Mutations in a minibinder against a Butyricimonas protein

The starting design is a 76-residue minibinder that lays one strand alongside a strand of its target, a carboxypeptidase-like regulatory domain-containing protein from Butyricimonas, and rests two helices on the adjoining surface. Nothing here is measured experimentally; all structures and binding effects are computational predictions.

Target: MKFFIYLSIMTCLLTGAEAVKEPGYVEGKVENGNGSGVSDVNIYLDESGAKLGTSSWRGYFTLEFMLDKGELRYYQVTFRKDGYKELKTTVNAEAGTTKIYENPFLMPELED

Starting design: DPDFADRLFDRFDEDDNPALFRKFMEVLRRNAERLGIEAVPEAGSRGLGYIYEIPLDPAVVERIFEALEEFLREQQ

Backbone model:
Amino acid sequence: MKFFIYLSIMTCLLTGAEAVKEPGYVEGKVENGNGSGVSDVNIYLDESGAKLGTSSWRGYFTLEFMLDKGELRYYQVTFRKDGYKELKTTVNAEAGTTKIYENPFLMPELED
Amino acid sequence: DPDFADRLFDRFDEDDNPALFRKFMEVLRRNAERLGIEAVPEAGSRGLGYIYEIPLDPAVVERIFEALEEFLREQQ
């Protein structure tokens, strides 16, 4: 893997360079107002509208961001599920790192 | 391996122990310095928590799992 990546970088320098991307992950749990996990929550990147992931049946989620090596970046994201209060928040992703949020992402159920 | 962090939470979904996430957070909190994990404080609606920054390095993740197994053994 590392040798192949090195060869790709050298090829780019000879033909008009292209940067190597590394993943950065953000992980957490979505909970309702009672502390229960919220499943099937869709998570979107605000700047593009792209869907980044969906929460599991226990409310866990993982978001993958492809970043330049050594890059740290903030992303505006929206958590959305019908019947729940929409959550707009900022997450921080860093190349080569997983960031695990201990605090739950809160999405209370909407009242009629 | 870019899927390494995903596999952690996949295990939490499949495990019969619903408290495993909370126990994992406690292991990270107790062992962050020893494991080389930075813990960044974050104020939340339910109080102060942390964001744990784990390098995507198989050796670091292996040490985390070892710490978790040791913690669980001590709970018995």

In the binder's second strand, Y50, Y52 and I54 pair backbone to backbone with target E102, I100 and T98, and loop residue L56 extends the pairing to target G96. From the binder's helices, F9, F12, F21, F24 and M25 cover a patch around target Y60 and I100.

1. The mutations are E to R at position 42 and L to I at position 56. Binder E42, in the first strand, lies against target Y101 and hydrogen-bonds to N103, while L56 touches target P23, Y25, G96 and T97. Predicted affinity is retained, and the starting design remains the current lead. Binder I56 keeps the same partners, and R42 still meets target Y101 while the bond to N103 passes to binder G47, so little seems to change overall.

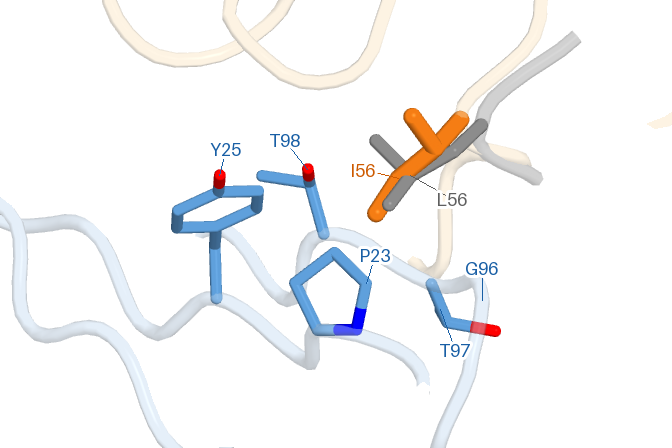
L to I at position 56 beside target P23, Y25, G96 and T97, with the old side chain gray, the new one orange and target residues blue. These views use one predicted model apiece and draw its polar contacts as dashes; the text goes by what most predictions agree on, which may be fewer bonds.

2. This mutant has E to L at position 42, beside target Y101 and N103, and L to V at position 56, beside target P23 and Y25. As a result, much of the predicted affinity is lost. No reliable bound arrangement emerges, so contacts cannot explain the drop or assign it to either mutation.

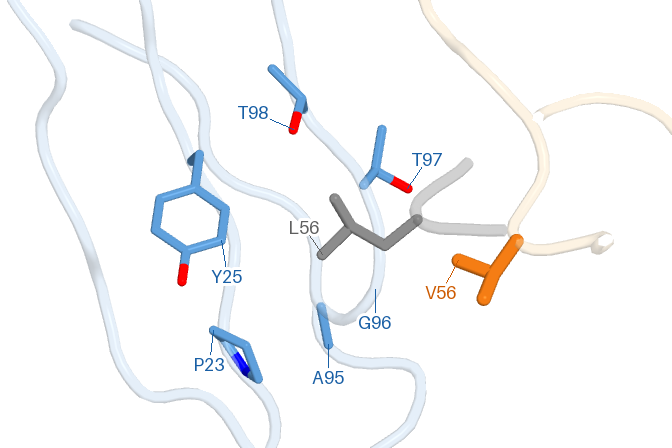
L to V at position 56, overlaid on the earlier design's pose, with target P23, Y25, G96 and T97.

3. The mutations are E to S at position 53 and L to N at position 56. Binder E53 forms a salt bridge with target K99 but sits near the acidic E94, and L56 rests against target P23, Y25, G96 and T97. The computed call on binding is favorable, and this mutant becomes the current lead. Binder S53 hydrogen-bonds to target K99, while N56 adds hydrogen bonds to target T97 and T98. Relief of charge repulsion and an amide suited to the nearby polar groups could both contribute.

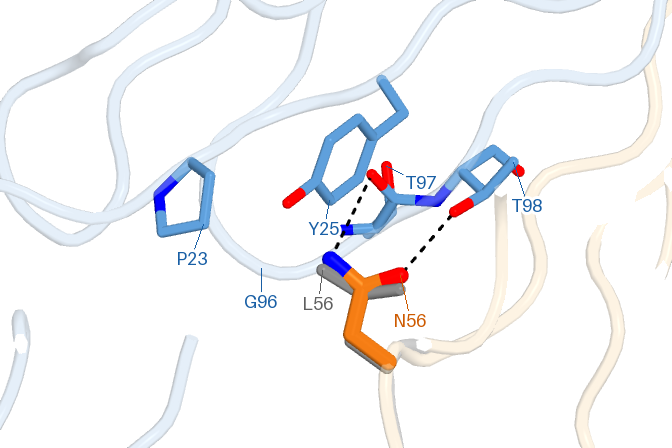
L to N at position 56, with target P23, Y25, G96, T97 and T98.

4. Next come Y to E at position 50 and Y to F at position 52, where the tyrosines pair through their backbones with target E102 and I100. The predicted effect on binding is neutral, and neither mutation is kept. The pairing survives, with binder F52 now touching target E102 and E50 bringing a like charge near it. Binder R46 loses its salt bridge to target E31. The preserved backbone bonds may explain the tolerance.

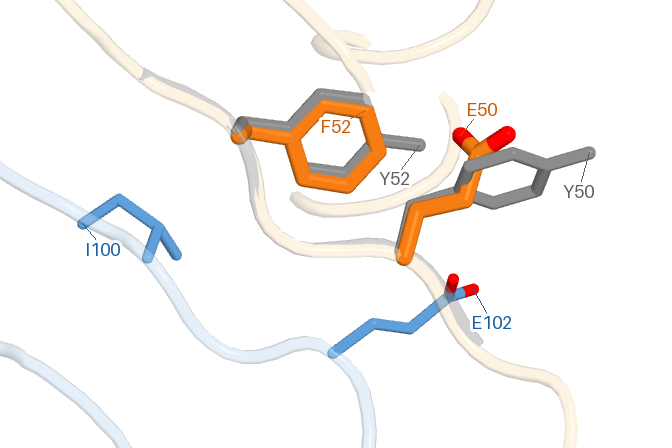
Y to E at position 50 and Y to F at position 52, with target I100 and E102.

5. The first helix takes F to I at position 4 and A to L at position 5. In the current lead, F4 touches target T98 and A5 touches target Y25. The modelled verdict is beneficial, and both mutations are carried forward. Binder I4 contacts target T98 and I100, L5 reaches across target E27, G28, Y60 and I100, and both make backbone hydrogen bonds to target E27. The helix probably sits more snugly with these aliphatic side chains covering the hydrophobic patch.

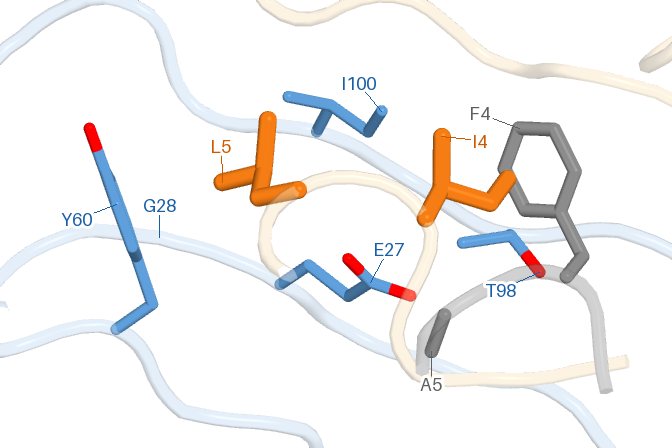
F to I at position 4 and A to L at position 5, with the old binder overlaid on the new pose beside target E27, G28, Y60, T98 and I100.

6. The mutations are L to H at position 5 and N to T at position 56. Binder L5 covers target Y60 and I100, and N56 hydrogen-bonds to target P23, G96, T97 and T98. Predicted affinity is diminished relative to the current lead. Binder H5 turns to target Y25, E27 and T62, while T56 hydrogen-bonds only to target G96. Either the lost hydrophobic contact or the thinner polar network could be responsible.

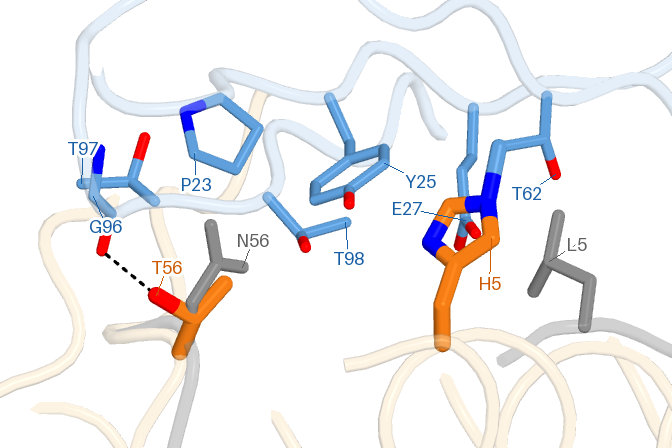
L to H at position 5 and N to T at position 56, with target Y25, E27, T62, G96 and T97.

7. Two starting residues return, through L to A at position 5 and S to E at position 53. Binder L5 lies over target Y60 and I100, and S53 hydrogen-bonds to target K99. As a result of the pair, affinity is predicted to fall. Binder A5 only grazes target E27 and T62, and E53 regains both its salt bridge to target K99 and its closeness to E94. Alanine is probably too short to cover the patch, though the added charge may also matter.

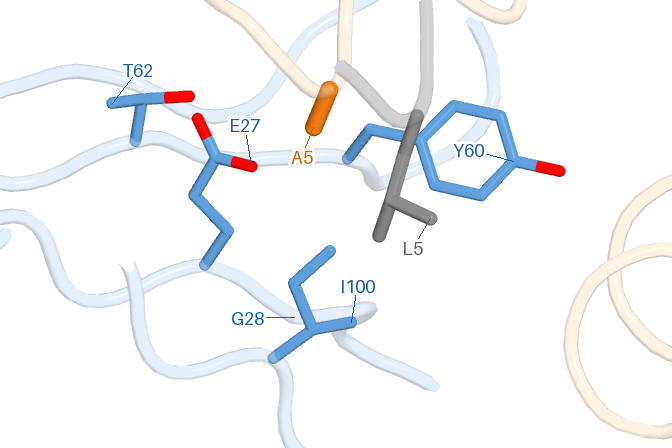
L to A at position 5, with target E27, G28, Y60, T62 and I100.

8. This mutant carries M to R at position 25 and R to F at position 46. Binder M25, in the second helix, touches target E102, and loop residue R46 forms a salt bridge with target E31. The computed call on binding is neutral, so the current lead stands. Binder R25 still meets target E102, whereas F46 finds no lasting partner. The salt bridge appears dispensable, at least in this combination.

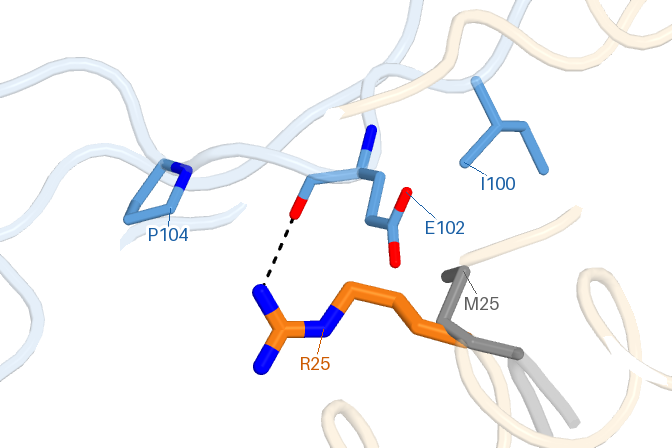
M to R at position 25, with target I100, E102 and P104.

9. The mutations are I to K at position 4 and Y to T at position 52. Binder I4 sits against target T98 and I100, and Y52 pairs with the backbone of target I100. The predicted effect on binding is strongly negative. There is no trustworthy pose to inspect. Placing a charge by a hydrophobic patch, or removing a ring that may support the binder's fold, could account for it.

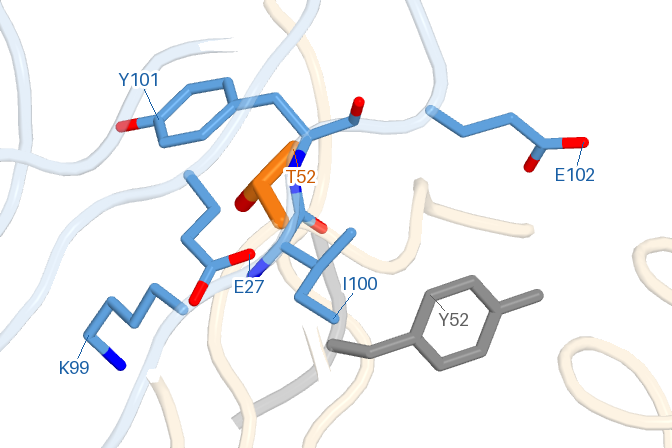
Y to T at position 52, overlaid on the earlier design's pose, with target K99, I100, Y101 and E102.

10. Here the changes are F to Y at position 9 and D to E at position 16. Binder F9, in the first helix, contacts target R58 and Y60, while loop residue D16 brushes target R58. The modelled verdict is inconsequential, and the mutant is not adopted. The binder shifts, however, placing Y9 against target K2 and Y6, and D13 against target M1 and K2. Given that move, the result says little about whether tyrosine suits the original site.

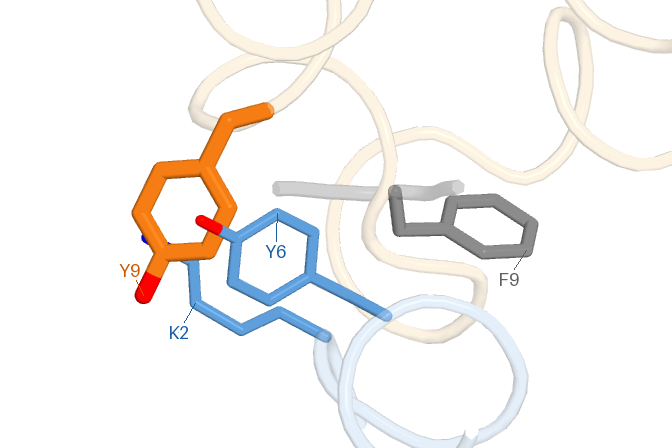
F to Y at position 9, with the old binder overlaid on the new pose beside target K2 and Y6.

11. The mutations are L to N at position 5 and D to M at position 16. Binder L5 spans target E27, G28, Y60 and I100, and D16 scarcely reaches target R58. Predicted affinity is diminished against the current lead. Binder N5 keeps target E27 and Y60 but loses G28 and I100, and M16 makes no consistent contact. A polar amide is probably a poor substitute for leucine here, in line with the histidine and alanine mutants.

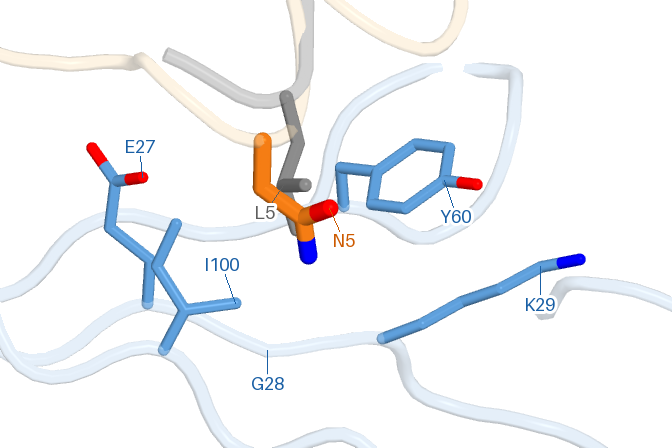
L to N at position 5, with target E27, G28, Y60 and I100.

12. This mutant combines M to V at position 25 with I to N at position 54. Binder M25 touches target E102, while I54 pairs with target T98 and leans on I100. As a result, predicted affinity drops sharply. The complex cannot be placed with confidence, so the cause is uncertain. Asparagine would remove hydrophobic contact with target I100, and valine is generally less suited to a helix than methionine.

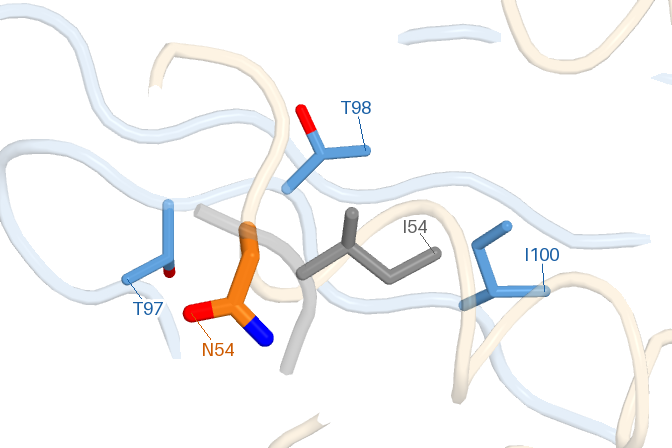
I to N at position 54, overlaid on the earlier design's pose, with target T97, T98 and I100.

13. The mutations are P to N at position 55 and N to L at position 56. Binder P55 ends the second strand in light contact with target G96 and T97, and N56 hydrogen-bonds to target P23, G96, T97 and T98. The computed call on binding is unfavorable. Binder N55 remains peripheral, and of those hydrogen bonds L56 keeps only the backbone one to target G96. Binder F21 and I54 also come off target Y60 and I100. This suggests that the asparagine network matters, although the loss of proline may contribute.

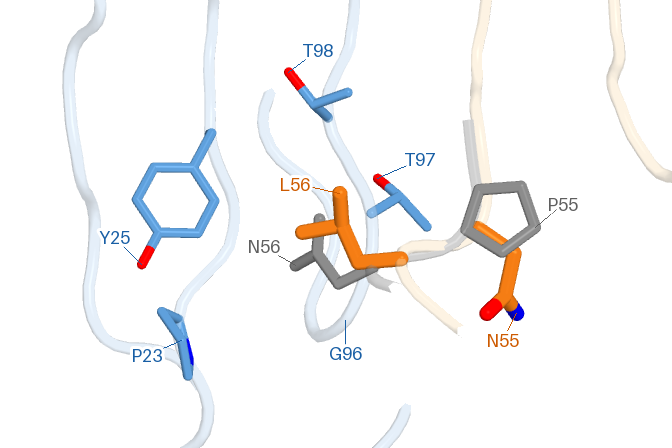
P to N at position 55 and N to L at position 56, with target P23, Y25, G96, T97 and T98.

14. Next are P to F at position 2 and Y to F at position 50. Binder P2, in the N-terminal loop, touches target Y25 and T62, and Y50 pairs with target E102. The predicted effect on binding is positive, making this mutant the current lead. Binder F2 rests on target Y25, its neighbor D3 now meets target T62 despite lying near the acidic E27, and F50 keeps the strand pairing. Aromatic contact with target Y25 is a plausible source of the gain, but the two mutations are not tested separately.

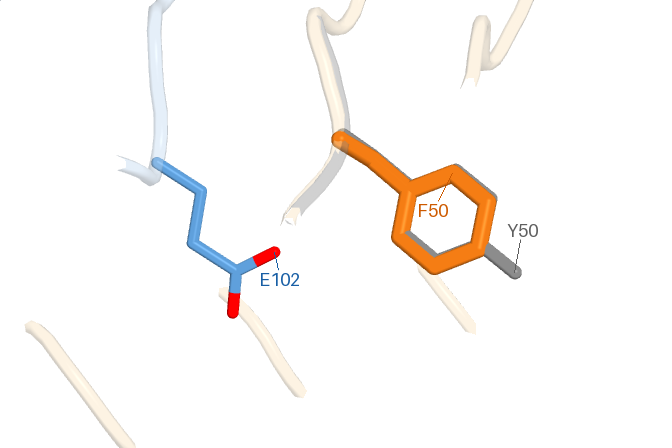
Y to F at position 50, with target E102.

15. The mutations are R to A at position 46 and I to P at position 51. Binder R46 forms the salt bridge to target E31, and I51, in the paired strand, lies against target Y101. The modelled verdict is severely detrimental, with no dependable pose from which to read contacts. Proline is the likelier cause, since it lacks a backbone NH and tends to distort strands, and an earlier mutant tolerates losing binder R46.

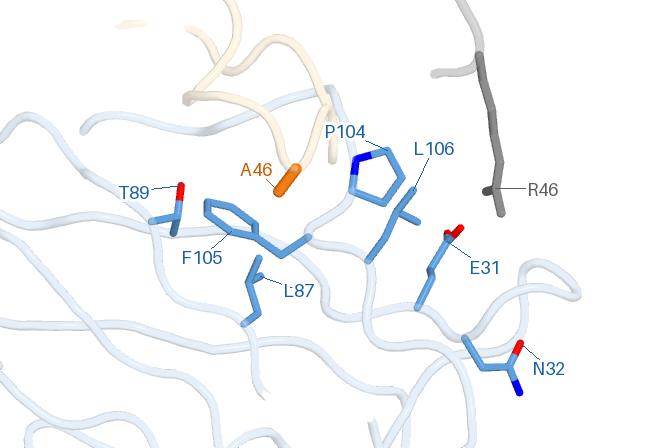
R to A at position 46, overlaid on the earlier design's pose, with target E31, N32, P104 and L106.

16. This mutant has D to P at position 16 and Y to F at position 52. In the current lead, D16 contacts target R58 and Y52 pairs with target I100. Predicted affinity is diminished. Binder P16 only skims target R58, while F52 keeps its pairing and touches target E102. Binder E42 loses its backbone bond to target N103, and R46 its salt bridge to target E31. A constrained loop or the missing tyrosine hydroxyl could underlie the decline.

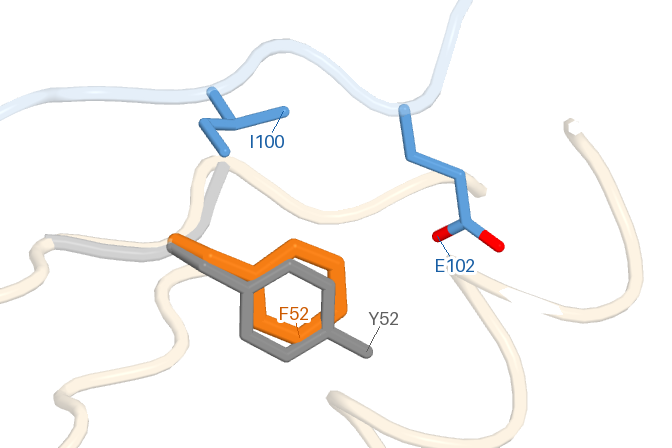
Y to F at position 52, with target I100 and E102.

17. The mutations are F to I at position 2 and F to N at position 50. Binder F2 lies on target Y25, and F50 pairs with target E102. As a result, some predicted affinity is lost. Binder N50 preserves the backbone bonds, but I2 has no stable contact, D3 no longer rests on target T62, and R46 loses its salt bridge. This fits a role for the ring at position 2, though asparagine may also weaken the strand.

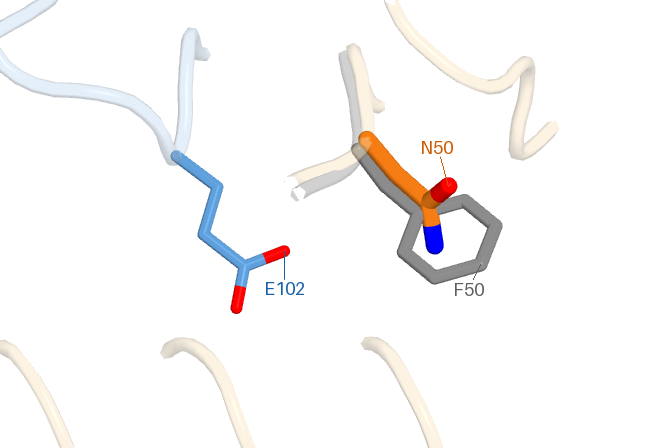
F to N at position 50, with target E102.

18. The mutations are A to K at position 43 and Y to F at position 52. Binder A43, in the first strand, just reaches target N103, and Y52 pairs with target I100. The computed call on binding is unfavorable. Contacts at both positions are unchanged and do not explain the result. Farther away, binder D1 replaces F2 on target Y25, and binder D15 loses its bond to target R58, so the effect may be indirect.

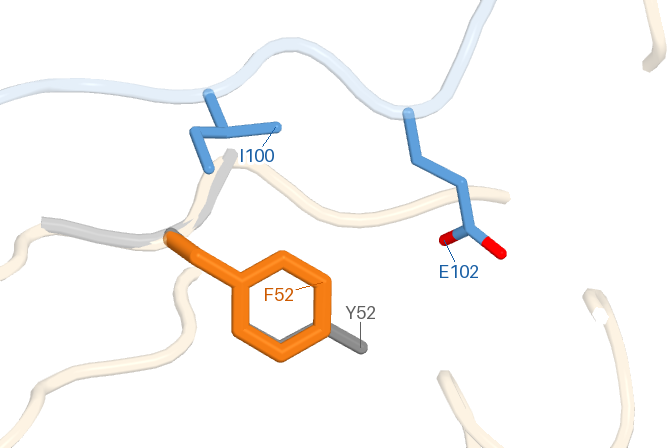
Y to F at position 52, shown beside target I100 and E102.

The best design overall is mutant 14, which is predicted to bind far better than the starting design and has a confidently modelled interface. It carries S53 and N56 from mutant 3, I4 and L5 from mutant 5, and its own F2 and F50.

Final design: DFDILDRLFDRFDEDDNPALFRKFMEVLRRNAERLGIEAVPEAGSRGLGFIYSIPNDPAVVERIFEALEEFLREQQ

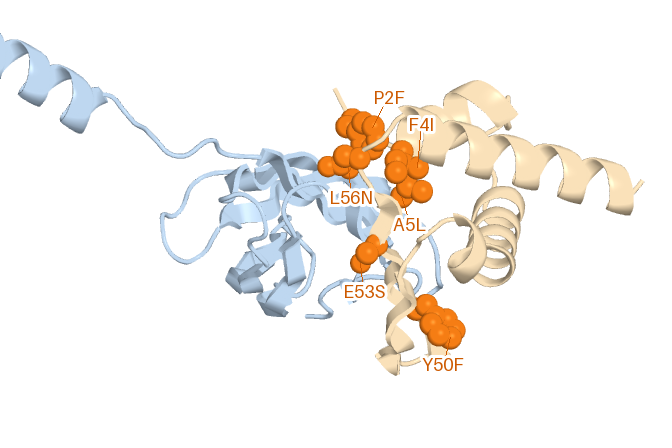
The whole final complex, with the target pale blue, the binder pale orange and side chains that differ from the start as orange spheres.

The predictions favor a binder whose positions 50 to 54 form a regular strand paired with target E102, I100 and T98, and whose hydrophobic side chains cover target Y60 and I100. Binder I4, L5 and I54 supply aliphatic contact there, alongside the rings of F9 and F21. At the edges, they favor an aromatic residue at position 2 against target Y25, a small uncharged polar residue at position 53 near target K99 and E94, and asparagine at position 56 to hydrogen-bond with target P23, T97 and T98. Because the mutations come in pairs, each of these preferences is an inference.

The predictions argue against proline at binder position 51, charged or polar residues at positions 4 and 54, and a small or polar residue at position 5. Tyrosine is the safest choice at position 52, since no mutant that replaces it is predicted to bind better. Binder positions 25, 42, 46 and 50 accept quite different side chains in some combinations, which suggests more freedom there than over the hydrophobic patch.